Designing a minibinder for an Asgard FeoA-like protein

A phenylalanine on one of the target's helices is the only aromatic residue in a site that also takes in a strand edge, loops and several basic side chains. The target is a ferrous iron transporter FeoA-like domain-containing protein from the Asgard group, possibly a single domain of it.

Target sequence: MKQLLLLIDIDENKIVLVKEISAGYKAQRFLADLGIHEGERIRVTKNDVGPVIVEVKGTRVAIGRGLAIKVKVLLEE

Starting binder, 86 residues: EKEGKLKVAFVFGESPEDIAEDFLDVAKLIEGTDEDLEDIKENIFEQLKENGVSKEELEEAIKLLKGKDIKFLKIIIGWLKEYIKQ

Folding the sequences together gives this model.
């Protein structure tokens, strides 16, 4: 059974499926404009100090930690 | 691997303390990146507008940031003062 995880907790070089974004409408719209929305797969490229950096559809996005704790994902490998 | 321009996504919380913490994240991003700082600044300004962050909130956040010994904070503070003057 796959467990729902927070983006902030995902190790580098993992691919995750975005399942839920519990942020407000403006933040959800902004993420969606960058390609980050429920049902999208993203790759975590850096997650050690500072923002979480992901890759989605060839675009690199640095996601602030305050937002990364509101993005729920399923780990896919 | 192709390195395109880096986009940023921050919430900028509803308190000066949360806003200051977000800018500490920005400082750490700047320290670890080779991206064009002007592009990062433009992204931050757009998000400050989109989130409706008041100039008063930013002024309070600047006071909190000045007490920190973090690299690149003077660049961040400069950006915030520029934004406030607009």
């Amino acid at each position: 059974m796959k467990q729902l995880l927070l983006l902030i907790d995902i190790d580098e070089n993992k691919i995750v499926l975005v399942k839920e974004i519990s942020a407000g409408y403006k933040a959800q719209r902004f993420l969606a404009d960058l390609g980050i929305h429920e049902g999208e797969r993203i790759r975590v490229t850096k997650n050690d100090v500072g923002p979480v950096i992901v890759e989605v559809k060839g675009t690199r996005v640095a996601i602030g930690r305050g937002l990364a704790i509101k993005v729920k994902v399923l780990l896919e490998e | 691997e192709k390195e395109g321009k880096l986009k940023v996504a921050f919430v900028f919380g509803e308190s000066p303390e949360d806003i200051a913490e977000d800018f500490l994240d920005v400082a750490k991003l700047i320290e670890g990146t080779d991206e064009d700082l002007e592009d990062i600044k433009e992204n931050i300004f757009e998000q400050l507008k989109e989130n409706g962050v008041s100039k008063e909130e930013l002024e309070e956040a600047i006071k909190l940031l000045k007490g920190k010994d973090i690299k690149f904070l003077k660049i961040i503070i400069g950006w915030l003062k520029e934004y406030i003057k607009q």

The structures and binding effects described here are computed, and however reasonable they look, none is a measurement.

At the start, the backbone of binder K7 and A9 pairs with target R60, A62 and G64, and the binder's first helix lies against target V49, G50, P51 and R65. All mutations are in the binder. Each mutant is made from and compared with the reference, the best design so far.

1. What follows from K7Y in the strand, K28R in the first helix and E50K in the second? Prediction: binding is essentially unchanged, so the starting design remains the reference. Y7 keeps the contact with target L34 and the backbone hydrogen bonds, and adds target T59. R28 meets target V49 and G50 as lysine did, while position 50 trades a faint contact with target K26 for one with D33. Backbone pairing needs no particular side chain, which may explain the tolerance at position 7.

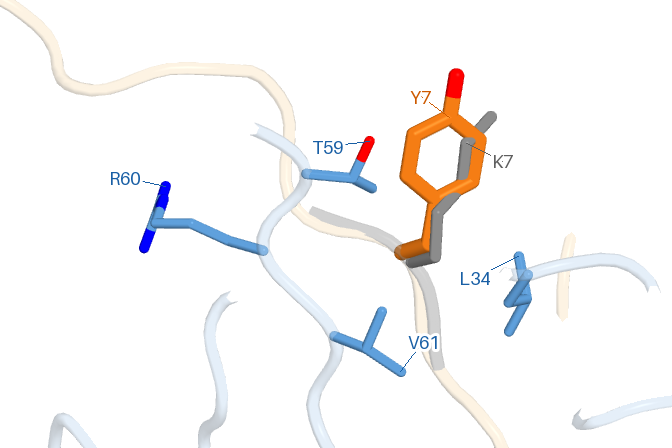
K7Y beside target L34, T59, R60 and V61, with the old side chain gray, the new one orange and the target's residues blue. In every panel, a dashed line is a polar contact in that particular model; the description keeps to bonds found in a majority of the models.

2. How does the binder fare with V8L in the strand and the loop mutations L6I and E35V? Prediction: it is more likely to bind, by the model, and becomes the reference. I6 retains leucine's contacts with target R60, V61 and A62 and also reaches I53, while L8 only skims the target. V35 gives up glutamate's salt bridge to target R60, so that pair seems dispensable. Fuller hydrophobic packing at position 6 is a plausible source of the gain, though the mutations are not tested separately.

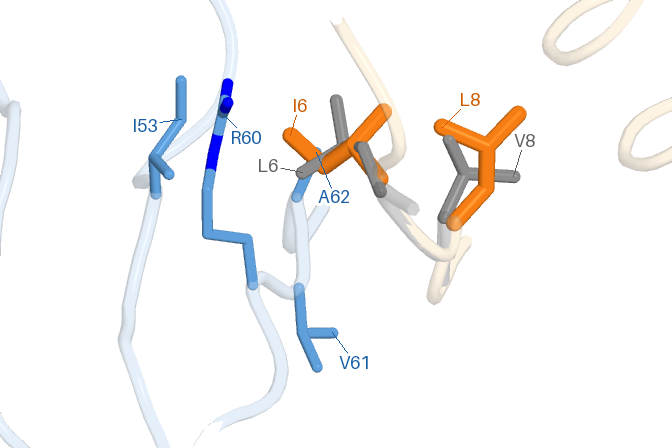
L6I and V8L with target I53, R60, V61 and A62.

3. What is the effect of V11D, in the loop after the strand, together with K28N in the first helix? Prediction: the pair is expected to improve binding, and both mutations are carried forward. V11 rested against target L67, whereas D11 forms a salt bridge with target K70. N28 still meets target V49 and G50. Adding an acid and removing a lysine may both suit this basic site.

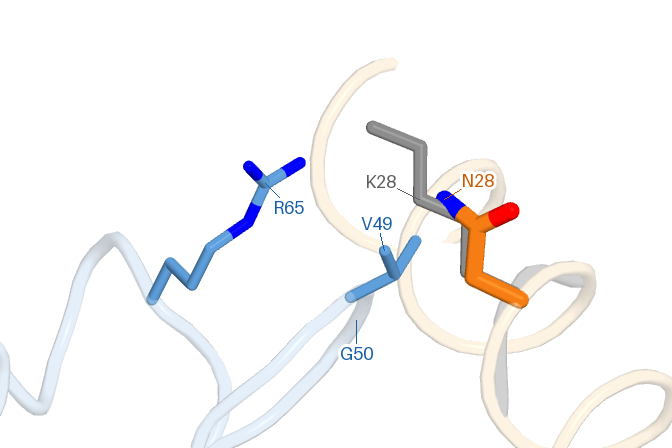
K28N near target V49, G50 and R65.

4. What does V26I, in the first helix, do by itself? Prediction: binding is greatly improved, and this mutant is the new reference. Neither valine nor isoleucine makes a lasting target contact. Elsewhere, binder A9 gains contact with target F30 and binder D11 with target L67, while binder N28 leaves target G50 and binder N51 draws back from target F30. The larger side chain may settle the binder's own fold, but the contacts do not establish a cause.

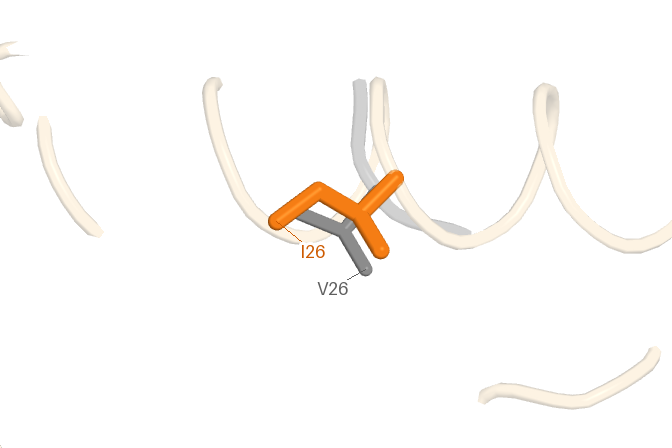
V26I, with no target residue near enough to be drawn.

5. What happens with G4I in the opening loop and N51Q in the second helix? Prediction: the mutant is much less likely to bind, by the model. I4 and Q51 turn glancing contacts with target R60 and F30, respectively, into firmer ones. However, binder K5 loses its backbone hydrogen bond to target R60, and binder D25 its salt bridge to target R65. The added packing may come at the expense of these polar links.

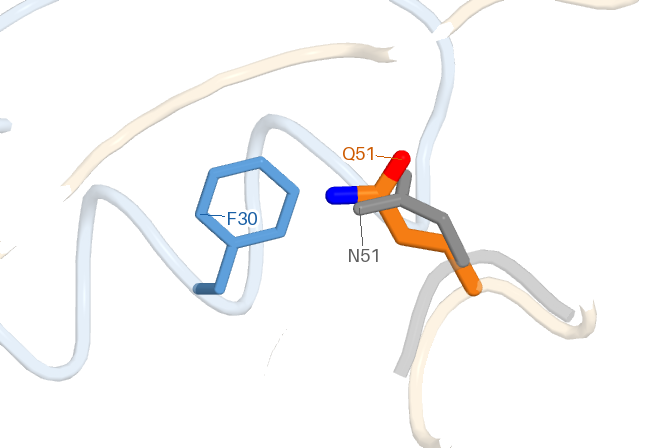
N51Q next to target F30.

6. What if N51Q is combined instead with L37H in the second helix and L80T in the fourth? Prediction: the combination is expected to impair binding. Q51 again lies against target F30, and binder D11 shifts from target L67 to A27. Positions 37 and 80 stay clear of the target before and after. Replacing their leucines with polar residues could loosen the binder's fold, so the loss cannot be assigned to Q51.

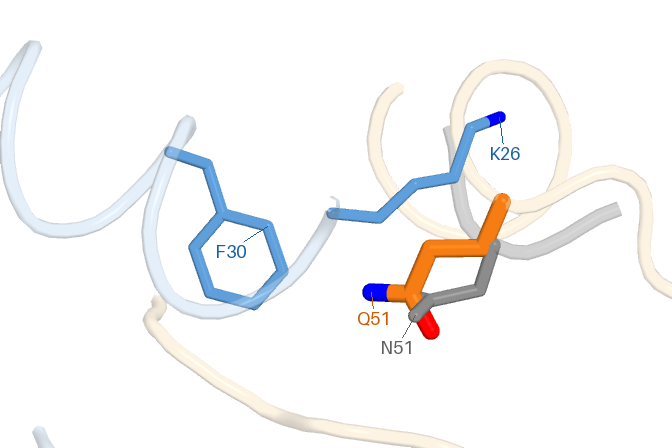
N51Q with target K26 and F30.

7. How do Q47L in the second helix and K85G in the fourth affect the design? Prediction: binding is reduced. L47 presses against target F30, which glutamine only brushes in the reference, and binder K7 gains contact with target V61. Position 85 remains off the interface. Leucine is a natural partner for an aromatic ring, so the contacts leave the loss unexplained, although glycine may weaken the last helix.

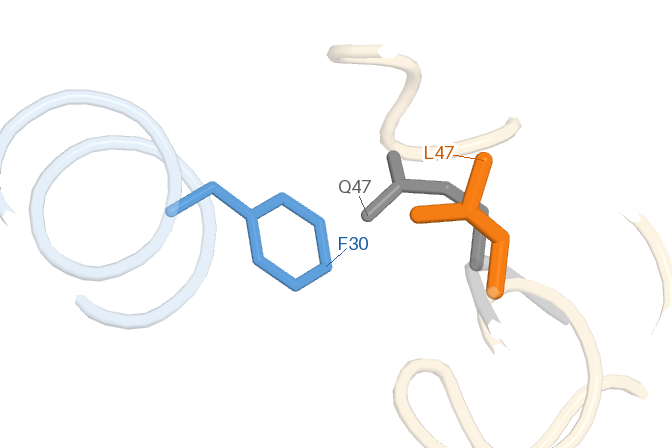
Q47L beside target F30.

8. What comes of A9F in the strand with T33I in the loop after the first helix? Prediction: the pair is expected to be very harmful. Alanine contacts target F30 and I63. Phenylalanine keeps F30 and the backbone pairing, loses I63, and extends to target A27, L31 and L67. I33 settles against target K46 and I53, previously only grazed, while binder G32 loses its backbone hydrogen bond to K46. The ring may be too bulky here, or I33 may disturb its loop.

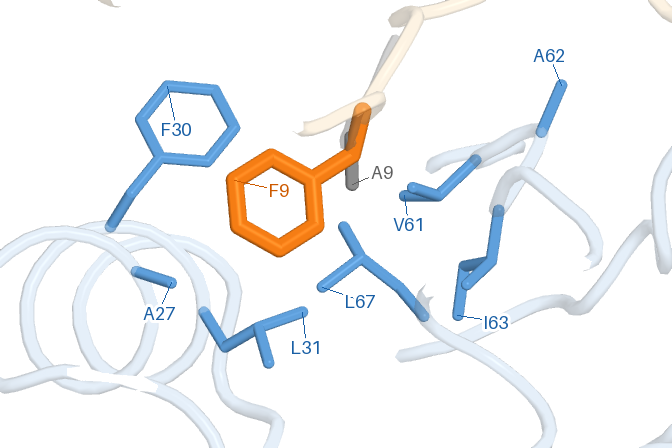
A9F among target A27, F30, L31, V61, A62, I63 and L67.

9. What results from D11S in the loop after the strand and N28I in the first helix? Prediction: binding is sharply reduced. S11 stays against target L67 but has no charge to pair with target K70. I28 adds target G50 to its contact with V49, and binder A9 loses target F30. The missing salt bridge is a likely contributor, consistent with mutant 3, though position 28 changes in both mutants.

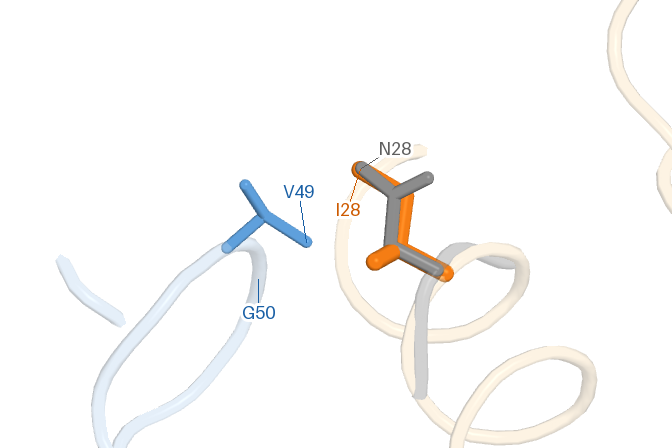
N28I with target V49 and G50.

10. What do the loop mutations I6V and V35L do together? Prediction: the model makes this mutant far less likely to bind. V6 keeps target R60, V61 and A62 but no longer reaches I53, while L35, like valine, scarcely meets target R60. Binder D11 also loses target L67, and binder D25 its salt bridge to target R65. Of leucine, isoleucine and valine at position 6, only isoleucine contacts target I53, suggesting that both length and branching matter.

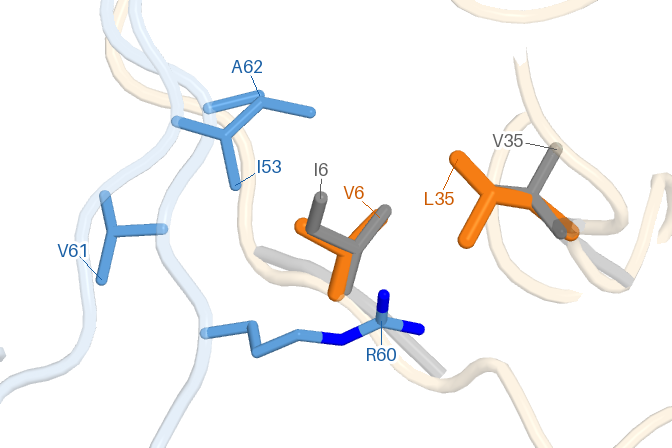
I6V and V35L with target I53, R60, V61 and A62.

11. What is the outcome of G32I, at the end of the first helix? Prediction: this single mutation is expected to be harmful. Glycine's backbone hydrogen bond to target K46 gives way to marginal contacts with target K46 and V49, and a new salt bridge from binder D34 to target R60 does not compensate. Glycine can adopt helix-ending backbone angles that are difficult for isoleucine, which may explain the preference.

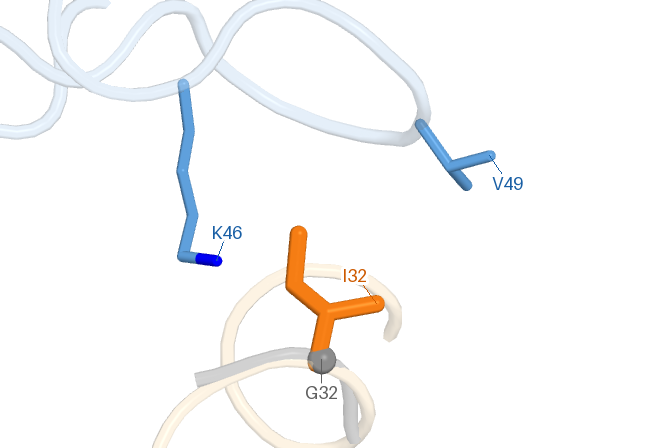
G32I near target K46 and V49.

12. How does Q47I, in the second helix, perform alone? Prediction: it is expected to impair binding. I47 makes firmer contact with target F30 than glutamine does, while binder A9 loses its contact with that ring. Leucine in mutant 7 accompanies a decline without that loss, so the shared lesson seems to be only that extra hydrophobic contact from position 47 does not pay.

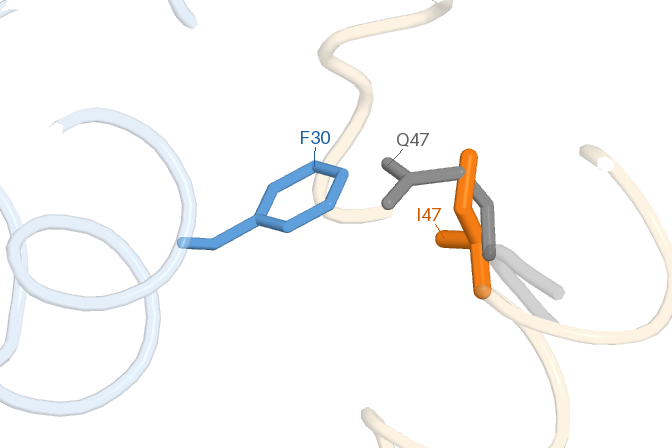
Q47I beside target F30.

13. What happens with D22T in the first helix and D39S in the second? Prediction: binding is strongly reduced. Neither position holds a target contact before or after, yet binder D25 loses its salt bridge to target R65, and target F30 exchanges binder A9 for N51. Removing the acids could weaken attraction to the basic site or alter the helices, but no direct contact accounts for it.

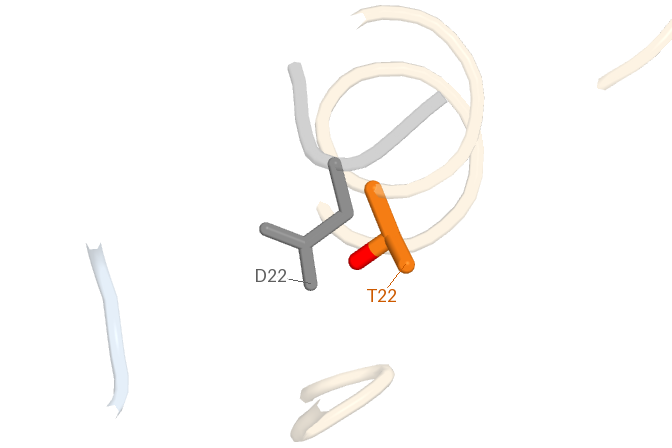
D22T, with no target residue close enough to appear.

14. What is the effect of D11N in the loop after the strand with D25E in the first helix? Prediction: the mutant is less likely to bind, by the model. N11 keeps target L67 but, being neutral, loses the salt bridge to target K70. E25 still touches target R65 and hydrogen bonds to its backbone, but loses the salt bridge and the contacts with target G50 and P51. Charge appears to matter at position 11 and length at 25, though their shares are unknown.

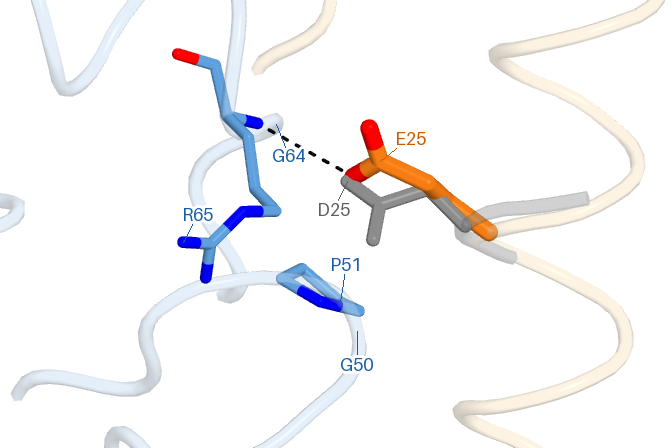
D25E with target G50, P51, G64 and R65.

15. What follows from D18P in the first helix with K49R and N51Q in the second? Prediction: together they are expected to impair binding severely. Positions 18 and 49 remain away from the target, Q51 again closes on target F30, and binder D25 loses its salt bridge to target R65. Proline may distort the helix that carries D25. Every mutant containing Q51 falls behind the reference, but none isolates it.

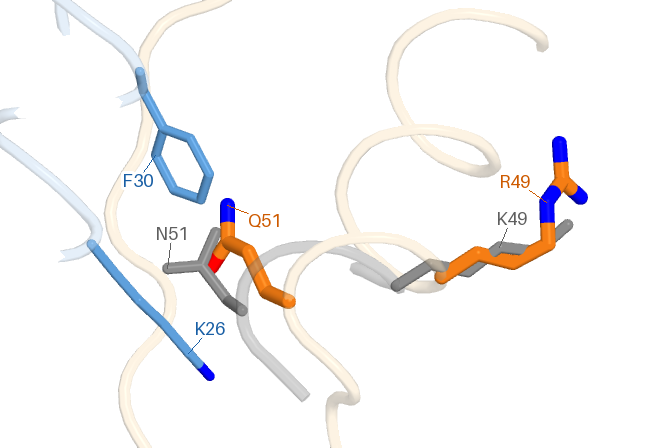
N51Q and K49R with target K26 and F30.

16. How does the design respond to Q47I in the second helix with the loop mutations T33V and S54D? Prediction: binding is reduced. I47 meets target F30 and binder A9 loses it, as in mutant 12. V33 firms up a faint contact with target K46, while position 54 stays off the interface. As with I33, binder G32 loses its hydrogen bond to target K46, hinting that threonine helps shape this loop. Q47I alone could nevertheless account for the decline.

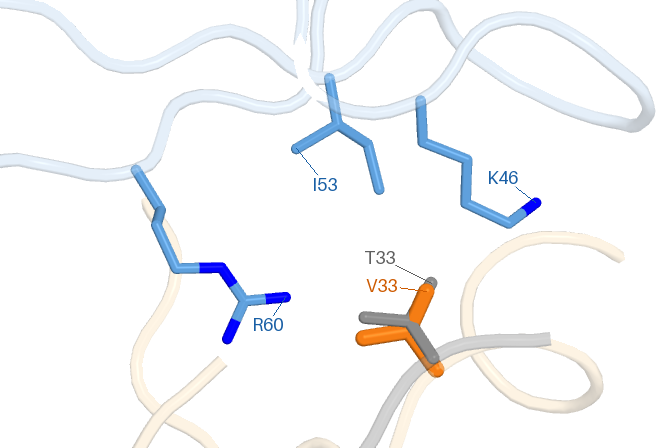
T33V with target K46, I53 and R60.

The best design overall is mutant 4, which carries L6I, V8L, V11D, V26I, K28N and E35V. By the model, it is far more likely to bind than the starting design, and its interface is predicted with confidence.

Final binder: EKEGKIKLAFDFGESPEDIAEDFLDIANLIEGTDVDLEDIKENIFEQLKENGVSKEELEEAIKLLKGKDIKFLKIIIGWLKEYIKQ

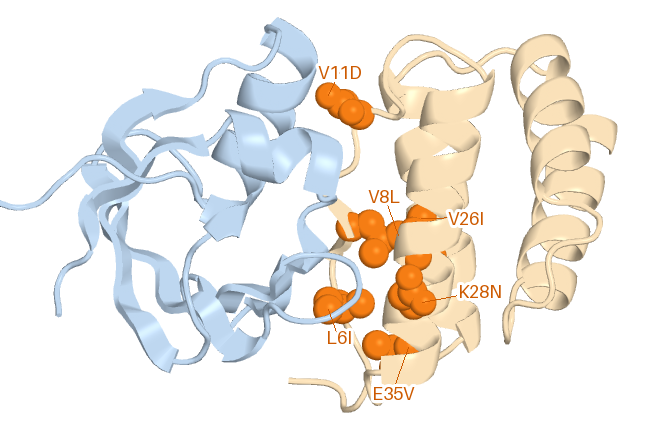
The whole final complex, with the target pale blue, the binder pale orange and side chains that differ from the start as orange spheres.

For this target, the predictions favor a binder strand that pairs through positions 7 and 9 with the backbone of target R60, A62 and G64. They favor isoleucine at 6 to reach target I53 and a small residue at 9 beside target F30, while binder F10 and L29, never varied, cover target P51. The basic residues appear best met by aspartate at 11 for target K70, aspartate at 25 for target R65, and the backbone of glycine 32 for target K46. Just off the interface, isoleucine is strongly preferred to valine at 26.

The predictions argue against large hydrophobic residues at 32 and 47. With less certainty, since the mutations come in groups, they also disfavor bulk at 4, 9 and 51, hydrophobic replacements at 28 and 33, a shorter side chain at 6 or a longer one at 25, and removing acids or helix leucines. Extra contact, especially with target F30, is not in itself a sign of better predicted binding.